# Minibinder variants against a Hymenobacteraceae sensor of ECF-type sigma factor

Target sequence: MKVTHLLFLFLLLTASSAFAQGQKKETPEERKARIEKIESAKIAFITDKINLTGDQAQRFWPLYQEYDRRKNELRQKSRSYRDESLSNLTDEQIEAGLQTRLSIRQRELELDKEYMDKYLRIITPRQLALFYRSEREFTKLLLERLQTAKK

Starting binder sequence: NDEEDIDDSEEVDEKFRELGALARKWAKELQAAAARDAASGDPAAMAATAAKKNEYREILIEKSLKLVDNYVVSDGQFKDIAEIIFEFDRRV

Co-folded model of the target and the binder:
């Protein structure tokens, strides 16, 4: 068993156990720590799964984290326009909102393409394809771990 | 690949919002049931409420797994899905 698998199991166990304790107010600091532990476990799992070299990992992960921040900012903006109540909006305001949502979707696609080009300067196309599959696999493992944790 | 993600991304966000709303609804129902159980002290009622909690939790996780299987999901969405389960467990 690789050291990364032991670290992954430890991080998942600590995250699961902390929240299985029951009804407690989680402070913002505790929530942040939990999210960071899950993110660290994800990085370790995927780095091993797609066989990133040390050099590749050091260059790839900061780039992906930059992408993730920018993608989430666009998605938050899009959600605010999608969820807006129409009841008090003029037709002009509704049209402007629709155009803005389309513009944000276009920017999301441009962002995806920009970062794909950047990733491929660091990792192979095979590693990148495996990265996308490994994200899904990690999330399934996390959910399966939660499924086995008693509440 | 990018073209596959446009409509799916917004659809995934909506499905997660619906799943979160379901989790909150079920948490409220279970909290109400637990309060009634405490007032009655009936062990059979307490066992039924615990069984329903487990059932709802399993459905929420299974729905989450189906979303992960059927859609391209961003890292932010993966975090959101785990949070739905954590919040359900915290409330109940």
């Amino acid at each position: 068993m690789k050291v990364t698998h032991l670290l992954f199991l430890f991080l998942l166990l600590t995250a699961s156990s902390a929240f299985a304790q029951g009804q407690k107010k989680e402070t913002p600091e505790e929530r942040k720590a939990r999210i960071e532990k899950i993110e660290s476990a994800k990085i370790a799992f995927i780095t091993d799964k797609i066989n990133l070299t040390g050099d590749q990992a050091q260059r790839f992960w900061p780039l992906y984290q930059e992408y993730d921040r920018r993608k989430n900012e666009l998605r938050q903006k899009s959600r605010s326009y999608r969820d807006e109540s129409l009841s008090n909006l003029t037709d002009e305001q509704i049209e402007a909102g629709l155009q803005t949502r389309l513009s944000i979707r276009q920017r999301e696609l441009e962002l995806d393409k920009e970062y794909m080009d950047k990733y491929l300067r660091i990792i192979t196309p095979r590693q990148l394809a495996l990265f996308y599959r490994s994200e899904r696999e990690f999330t399934k493992l996390l959910l399966e771990r939660l499924q086995t944790a008693k509440k | 690949n990018d073209e596959e993600d446009i409509d799916d991304s917004e659809e995934v966000d909506e499905k997660f919002r619906e799943l979160g709303a379901l989790a909150r609804k079920w948490a409220k129902e279970l909290q109400a049931a637990a309060a009634r159980d405490a007032a009655s002290g009936d062990p059979a009622a307490m066992a039924a409420t615990a069984a329903k909690k487990n059932e709802y939790r399993e459905i929420l996780i299974e729905k989450s797994l189906k979303l992960v299987d059927n859609y391209v999901v961003s890292d932010g969405q993966f975090k959101d899905i785990a949070e739905i389960i954590f919040e359900f467990d915290r409330r109940v």

All structures and binding effects described here are computational predictions, not measurements.

## Helices 2 and 3 of the binder

The binder bearing T49R and R57F is predicted to perform like the starting design, which remains the parent sequence. Both positions lie in helix 2, and position 49 makes no lasting contact with either side chain. Binder R57 hydrogen-bonds to the backbone of target L146 and rests against K151, whereas F57 lies against target L146 and K150. Exchanging a polar contact for nonpolar ones may be a roughly even trade.

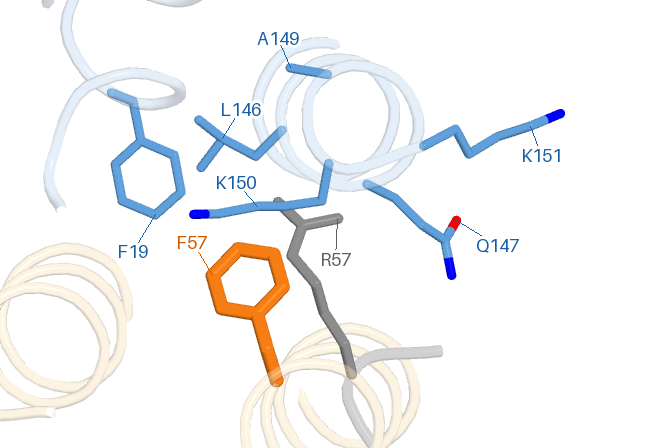
R57F near target L146, K150 and K151, with the old side chain in gray, the new one in orange and target residues in blue. The close-ups each come from a single predicted structure, whose polar contacts are dashed; the discussion ignores those that don't recur across predictions.

The D75W variant's predicted affinity for the target increases greatly. In helix 3, binder D75 touches target Y64 but sits close to the like charges of D68 and E135. W75 instead lies against target I38, E39, K42, F138 and T139 and hydrogen-bonds to E39, and the binder shifts its position on the target. The gain probably combines relief of charge repulsion with burial of a large ring. This variant becomes the parent sequence.

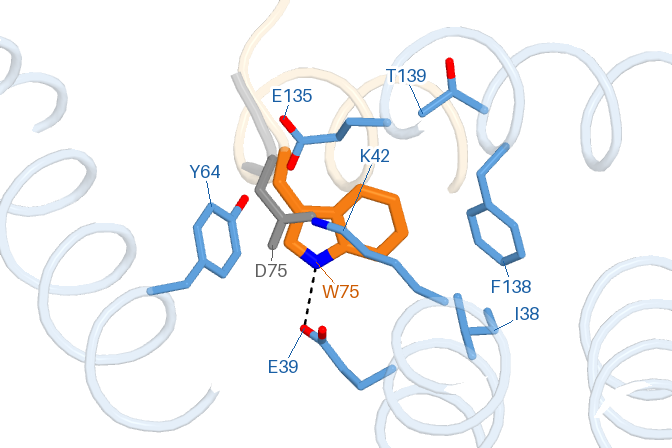
D75W among target I38, E39, K42, Y64, E135, F138 and T139.

Binding is modelled for R90H, which neither helps nor hurts. Binder R90, late in helix 3, hydrogen-bonds to the backbone of target K24, while H90 only grazes target G22. That bond to a target loop seems to contribute little, and the parent sequence stays as it is.

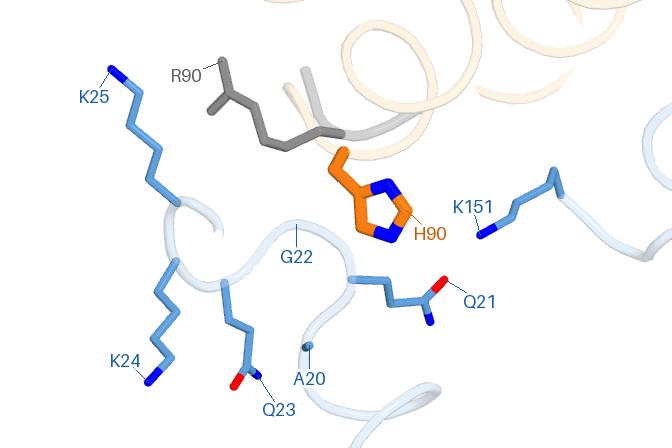
R90H beside the target stretch from A20 to K25.

The predicted consequence of R57M with D80H is weakened binding. Binder R57 gives up its hydrogen bond to the backbone of target L146, and binder D80, in helix 3, gives up a salt bridge with target R75. Neither replacement finds a lasting contact. Either loss could account for the decline, and neither mutation is kept.

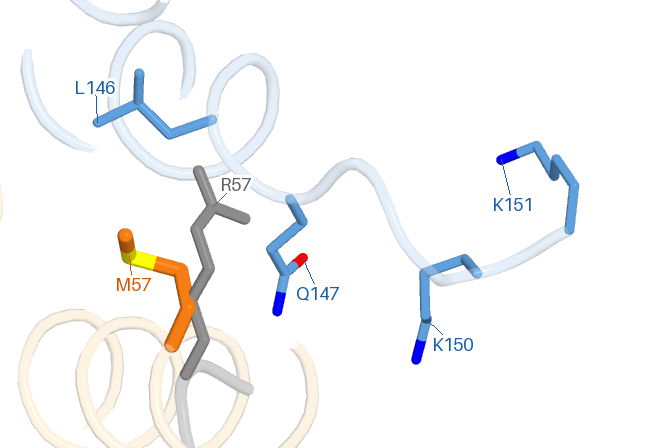
R57M with target L146, Q147, K150 and K151.

## Helix 1 and the end of helix 3

If the binder acquires R17K and D89W, the complex is expected to be less stable. In helix 1, K17 keeps the salt bridge that R17 makes with target D83. In helix 3, D89 only brushes target K151, and W89 only brushes target A20 and G22. Binder E14 also gains a salt bridge with target R82 while approaching the like charge of D83. These changes do not clearly explain the loss, and the pair is dropped.

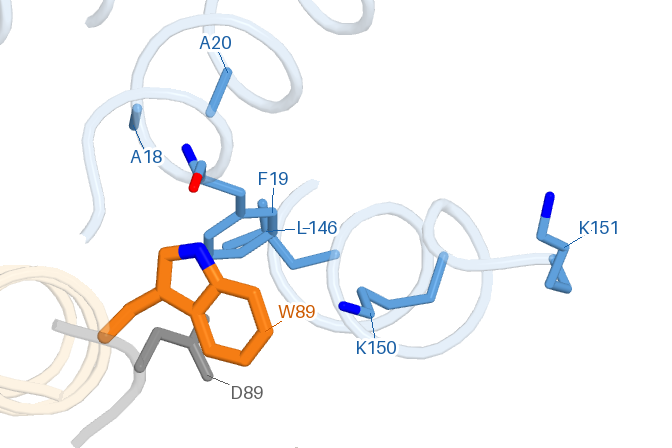
D89W near target A18, F19, A20 and K151.

## Around target R136 and K140

Note that D69E with I85A is expected to weaken the complex. In helix 2, binder D69 forms a salt bridge with target K140, but the longer E69 merely rests against it. In helix 3, A85 loses the light contact of I85 with target L143 and L146. The salt bridge from binder E10 to target R82 also disappears. Poorer charge pairing and the smaller side chain at 85 are both plausible causes, and neither mutation carries forward.

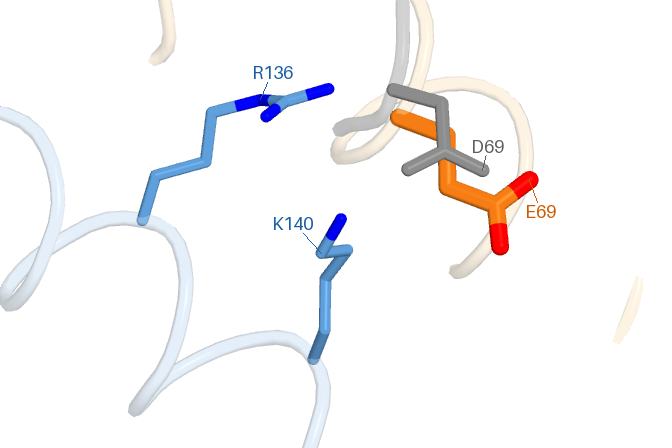
D69E with target R136 and K140.

The binder bearing V68W is predicted to fall far short of the parent sequence. Binder V68, in helix 2, sits against target K140. W68 extends that contact to target R136 and T139 and adds backbone hydrogen bonding with R136, while binder L65 loses touch with target E144. The added contacts do not explain so large a loss, although the ring may be too bulky for the helix to seat well. Valine stays.

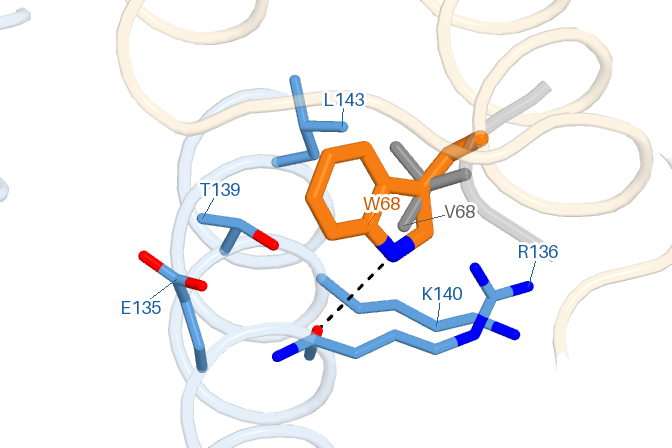
V68W among target R136, T139, K140 and L143.

## Around target R75 and R82

The R17P variant's computed affinity decreases. Binder R17 pairs with target D83, despite lying near the like charge of target R82, whereas P17 simply touches R82. Binder E10 loses its hydrogen bond to target S78, and binder D5 loses its salt bridge with target R136. Proline lacks the backbone NH that a helix relies on, so distortion of helix 1 may add to the cost. The mutation is not kept.

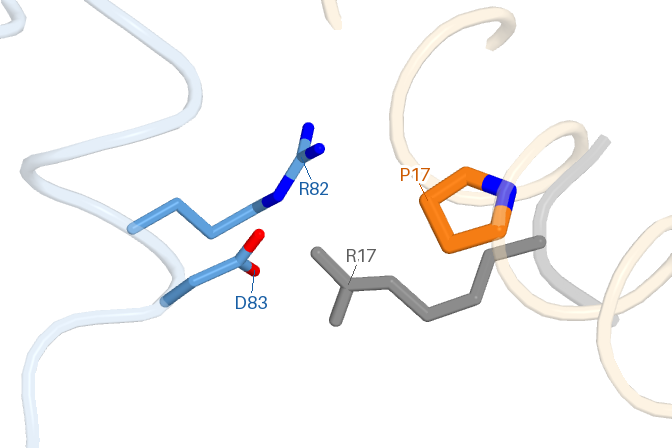
R17P beside target R82 and D83.

Binding is modelled for D13Y, which hurts it. Binder D13, in helix 1, forms salt bridges with target R75 and R82. Y13 lies against target R79 and R82 and hydrogen-bonds to D83, but it carries no charge. An acid appears to suit this arginine-rich surface better than a neutral ring, and the parent sequence retains D13.

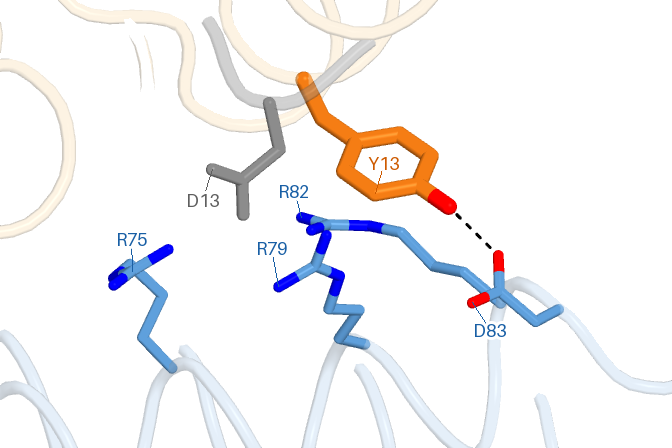
D13Y with target R75, R79, R82 and D83.

The predicted consequence of Q77E with V92E is greatly weakened binding. Binder Q77, in helix 3, rests against target R75, and E77 adds a salt bridge to it. Position 92, at the binder's C terminus, has no lasting contact before or after. However, the binder shifts, breaking the links from its D5 to target R136 and from its E10 to target S78. That rearrangement may outweigh the new salt bridge, though it cannot be assigned to either mutation. Both are dropped.

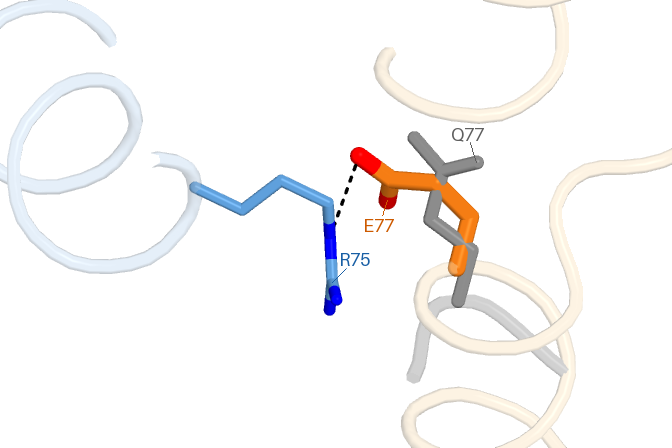
Q77E beside target R75.

## The target's N-terminal region and C-terminal helix

If the binder acquires F86R, the complex is expected to be about as stable as before. In the parent sequence, F86 of helix 3 lies against target G22 and E26. R86 forms a salt bridge with target E26 and a hydrogen bond to the backbone of Q21, but it also meets the like charge of target R34. Binder D13 loses its salt bridge with target R82. Gains and losses seem to cancel, and F86 stays.

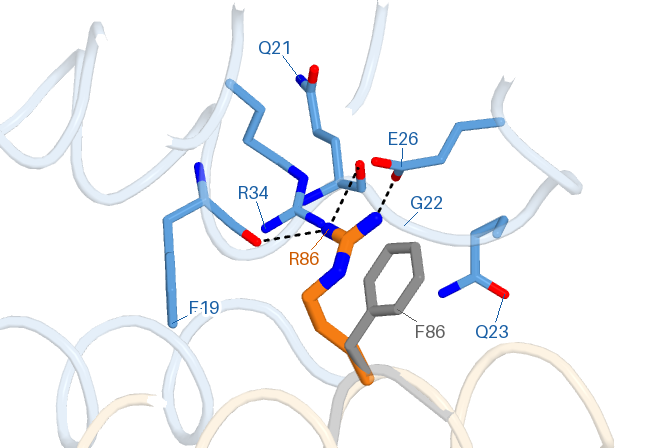
F86R near target Q21, G22, E26 and R34.

Note that I61L with G76I is expected to weaken the complex severely. In helix 2, binder I61 touches target L143, L146 and Q147, while L61 no longer reaches L143. In helix 3, I76 places a branched side chain against target K71, N72 and R75, where glycine makes only slight contact. Binder E10 also loses its hold on target S78 and R82. Crowding at 76 or a poorer fit at 61 could be responsible, and neither mutation is kept.

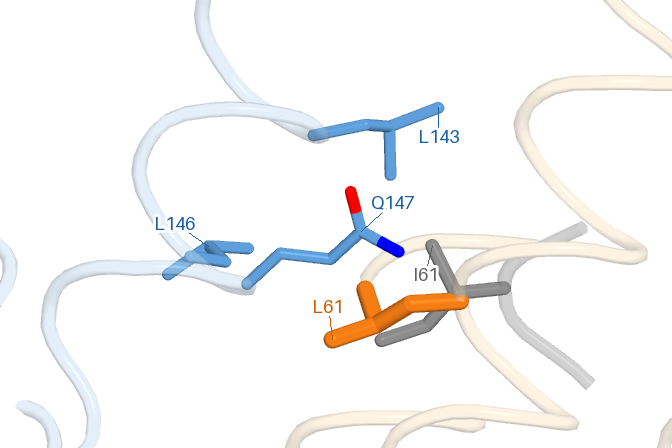
I61L with target L143, L146 and Q147.

The binder bearing D5E and V68K is predicted to underperform the parent sequence. In the binder's N-terminal loop, either acid at position 5 pairs with target R136. K68 trades valine's contact with target K140 for hydrogen bonds to T139 and the R136 backbone, bringing its positive charge close to that arginine. As with V68W, binder L65 loses contact with target E144. This points to position 68 as the likelier cause without isolating it, and both mutations are dropped.

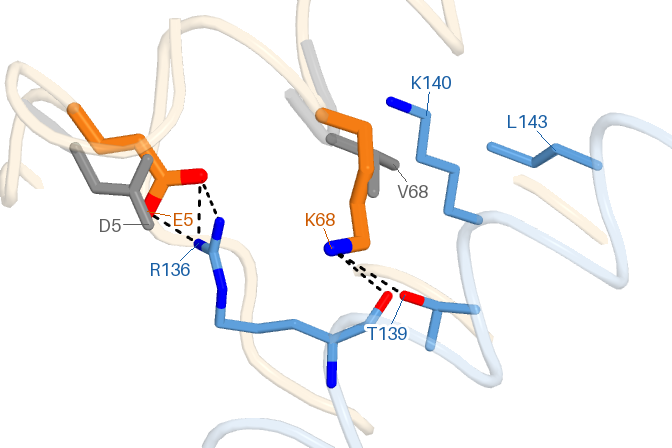
V68K and D5E with target R136, T139, K140 and L143.

The R90L variant's predicted affinity is maintained. Binder L90 rests against target K24 and E26, replacing arginine's hydrogen bond to the K24 backbone. Arginine, histidine and leucine all fare alike here, which suggests a tolerant edge of the interface. The contact between binder L65 and target E144 is lost in this variant too, so that loss alone is unlikely to explain the results at position 68. The parent sequence is unchanged.

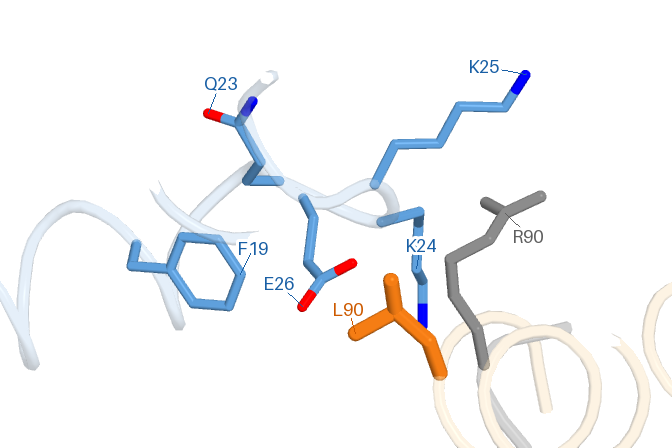
R90L beside target Q23, K24, K25 and E26.

Binding is modelled for A82L, which helps it. Binder A82, in helix 3, touches target F19, whereas the longer L82 reaches target I38 and L142. Leucine probably fills nonpolar space between these helical residues, extending the patch where binder W75 already meets target I38. A82L joins D75W in the parent sequence.

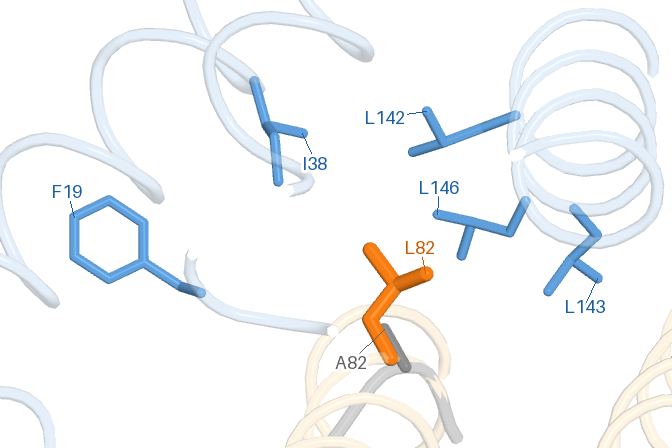
A82L among target F19, I38, L142, L143 and L146.

## Around target L146 and Q147

The predicted consequence of R57F alone is preserved binding. Binder F57 again exchanges the hydrogen bond to the backbone of target L146 for contact with L146 and K150. Target K150 also gains a salt bridge with binder D89 but comes near the like charge of binder K53. The result agrees with the even trade suggested by the earlier T49R and R57F variant, and R57 stays.

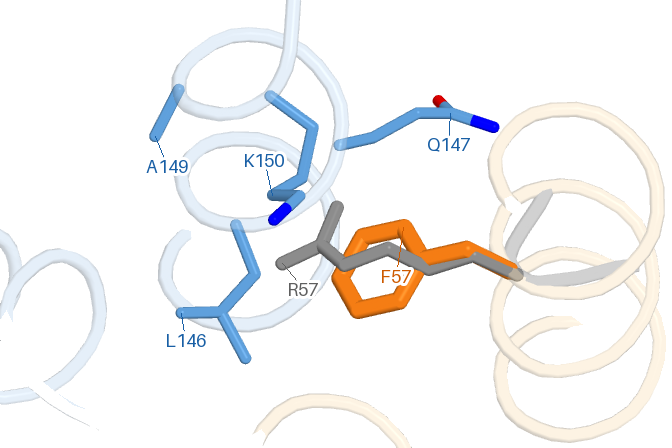
R57F with target L146, Q147, A149 and K150.

If the binder acquires F16I and E58Q, the complex is expected to be more stable. Position 16, in helix 1, has no lasting target contact with either side chain. In helix 2, E58 has none either, but Q58 lies against target Q147 and hydrogen-bonds to its backbone. Unlike a carboxylate, an amide can donate a hydrogen bond, which makes Q58 a plausible source of the gain. An effect of I16 within the binder cannot be excluded, and both mutations are carried forward.

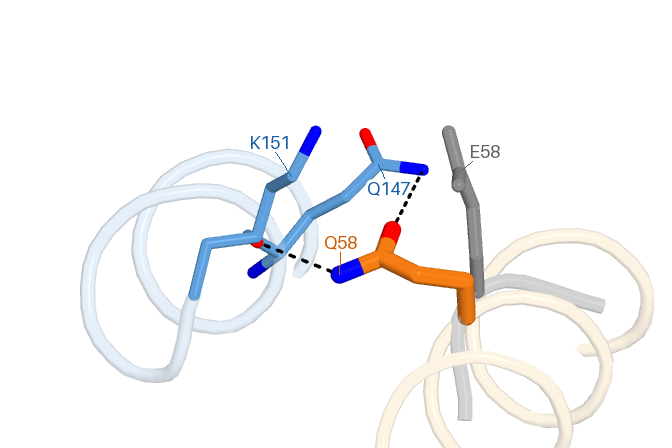
E58Q near target Q147 and K151.

## The whole interface

The best design in the series carries F16I, E58Q, D75W and A82L. It is predicted to bind far better than the starting design, and its interface is modelled with confidence.

Final binder sequence: NDEEDIDDSEEVDEKIRELGALARKWAKELQAAAARDAASGDPAAMAATAAKKNEYRQILIEKSLKLVDNYVVSWGQFKDILEIIFEFDRRV

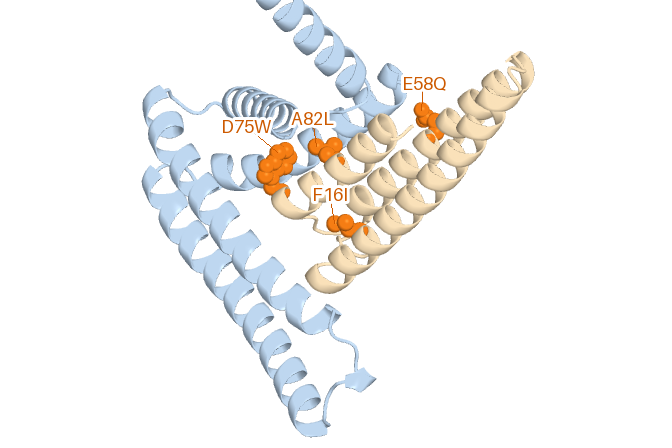
The final complex, with the target in pale blue, the binder in pale orange and the side chains that differ from the start as orange spheres.

## What the target wants from a binder

The predictions favor large nonpolar side chains where helix 3 faces target I38, F138, T139 and L142. Tryptophan in place of aspartate at binder position 75 gives the largest gain, and leucine at 82 adds to it. Binder F78, I61 and L65 continue this surface along target L142, L143 and L146. Glutamine at 58, reaching target Q147, is favored together with isoleucine at 16.

Around that core, the favored designs place acids against the target's basic residues: binder D5 with target R136, E10 with R82 and R101, D13 with R75 and R82, D69 with K140, and D80 with R75. Of these, only D13 is tested by a single mutation. The binder's edges allow more choice, accepting phenylalanine at 57, arginine at 86, and histidine or leucine at 90.

The predictions disfavor tryptophan in place of the compact valine at 68, proline at 17 and tyrosine at 13. They also disfavor the paired mutations that include K68, I76, E69, H80, E77 or W89, although the partner mutation may share or bear the responsibility in each case. Extra contacts alone are a poor guide, since several variants add hydrogen bonds or salt bridges and still lose predicted affinity.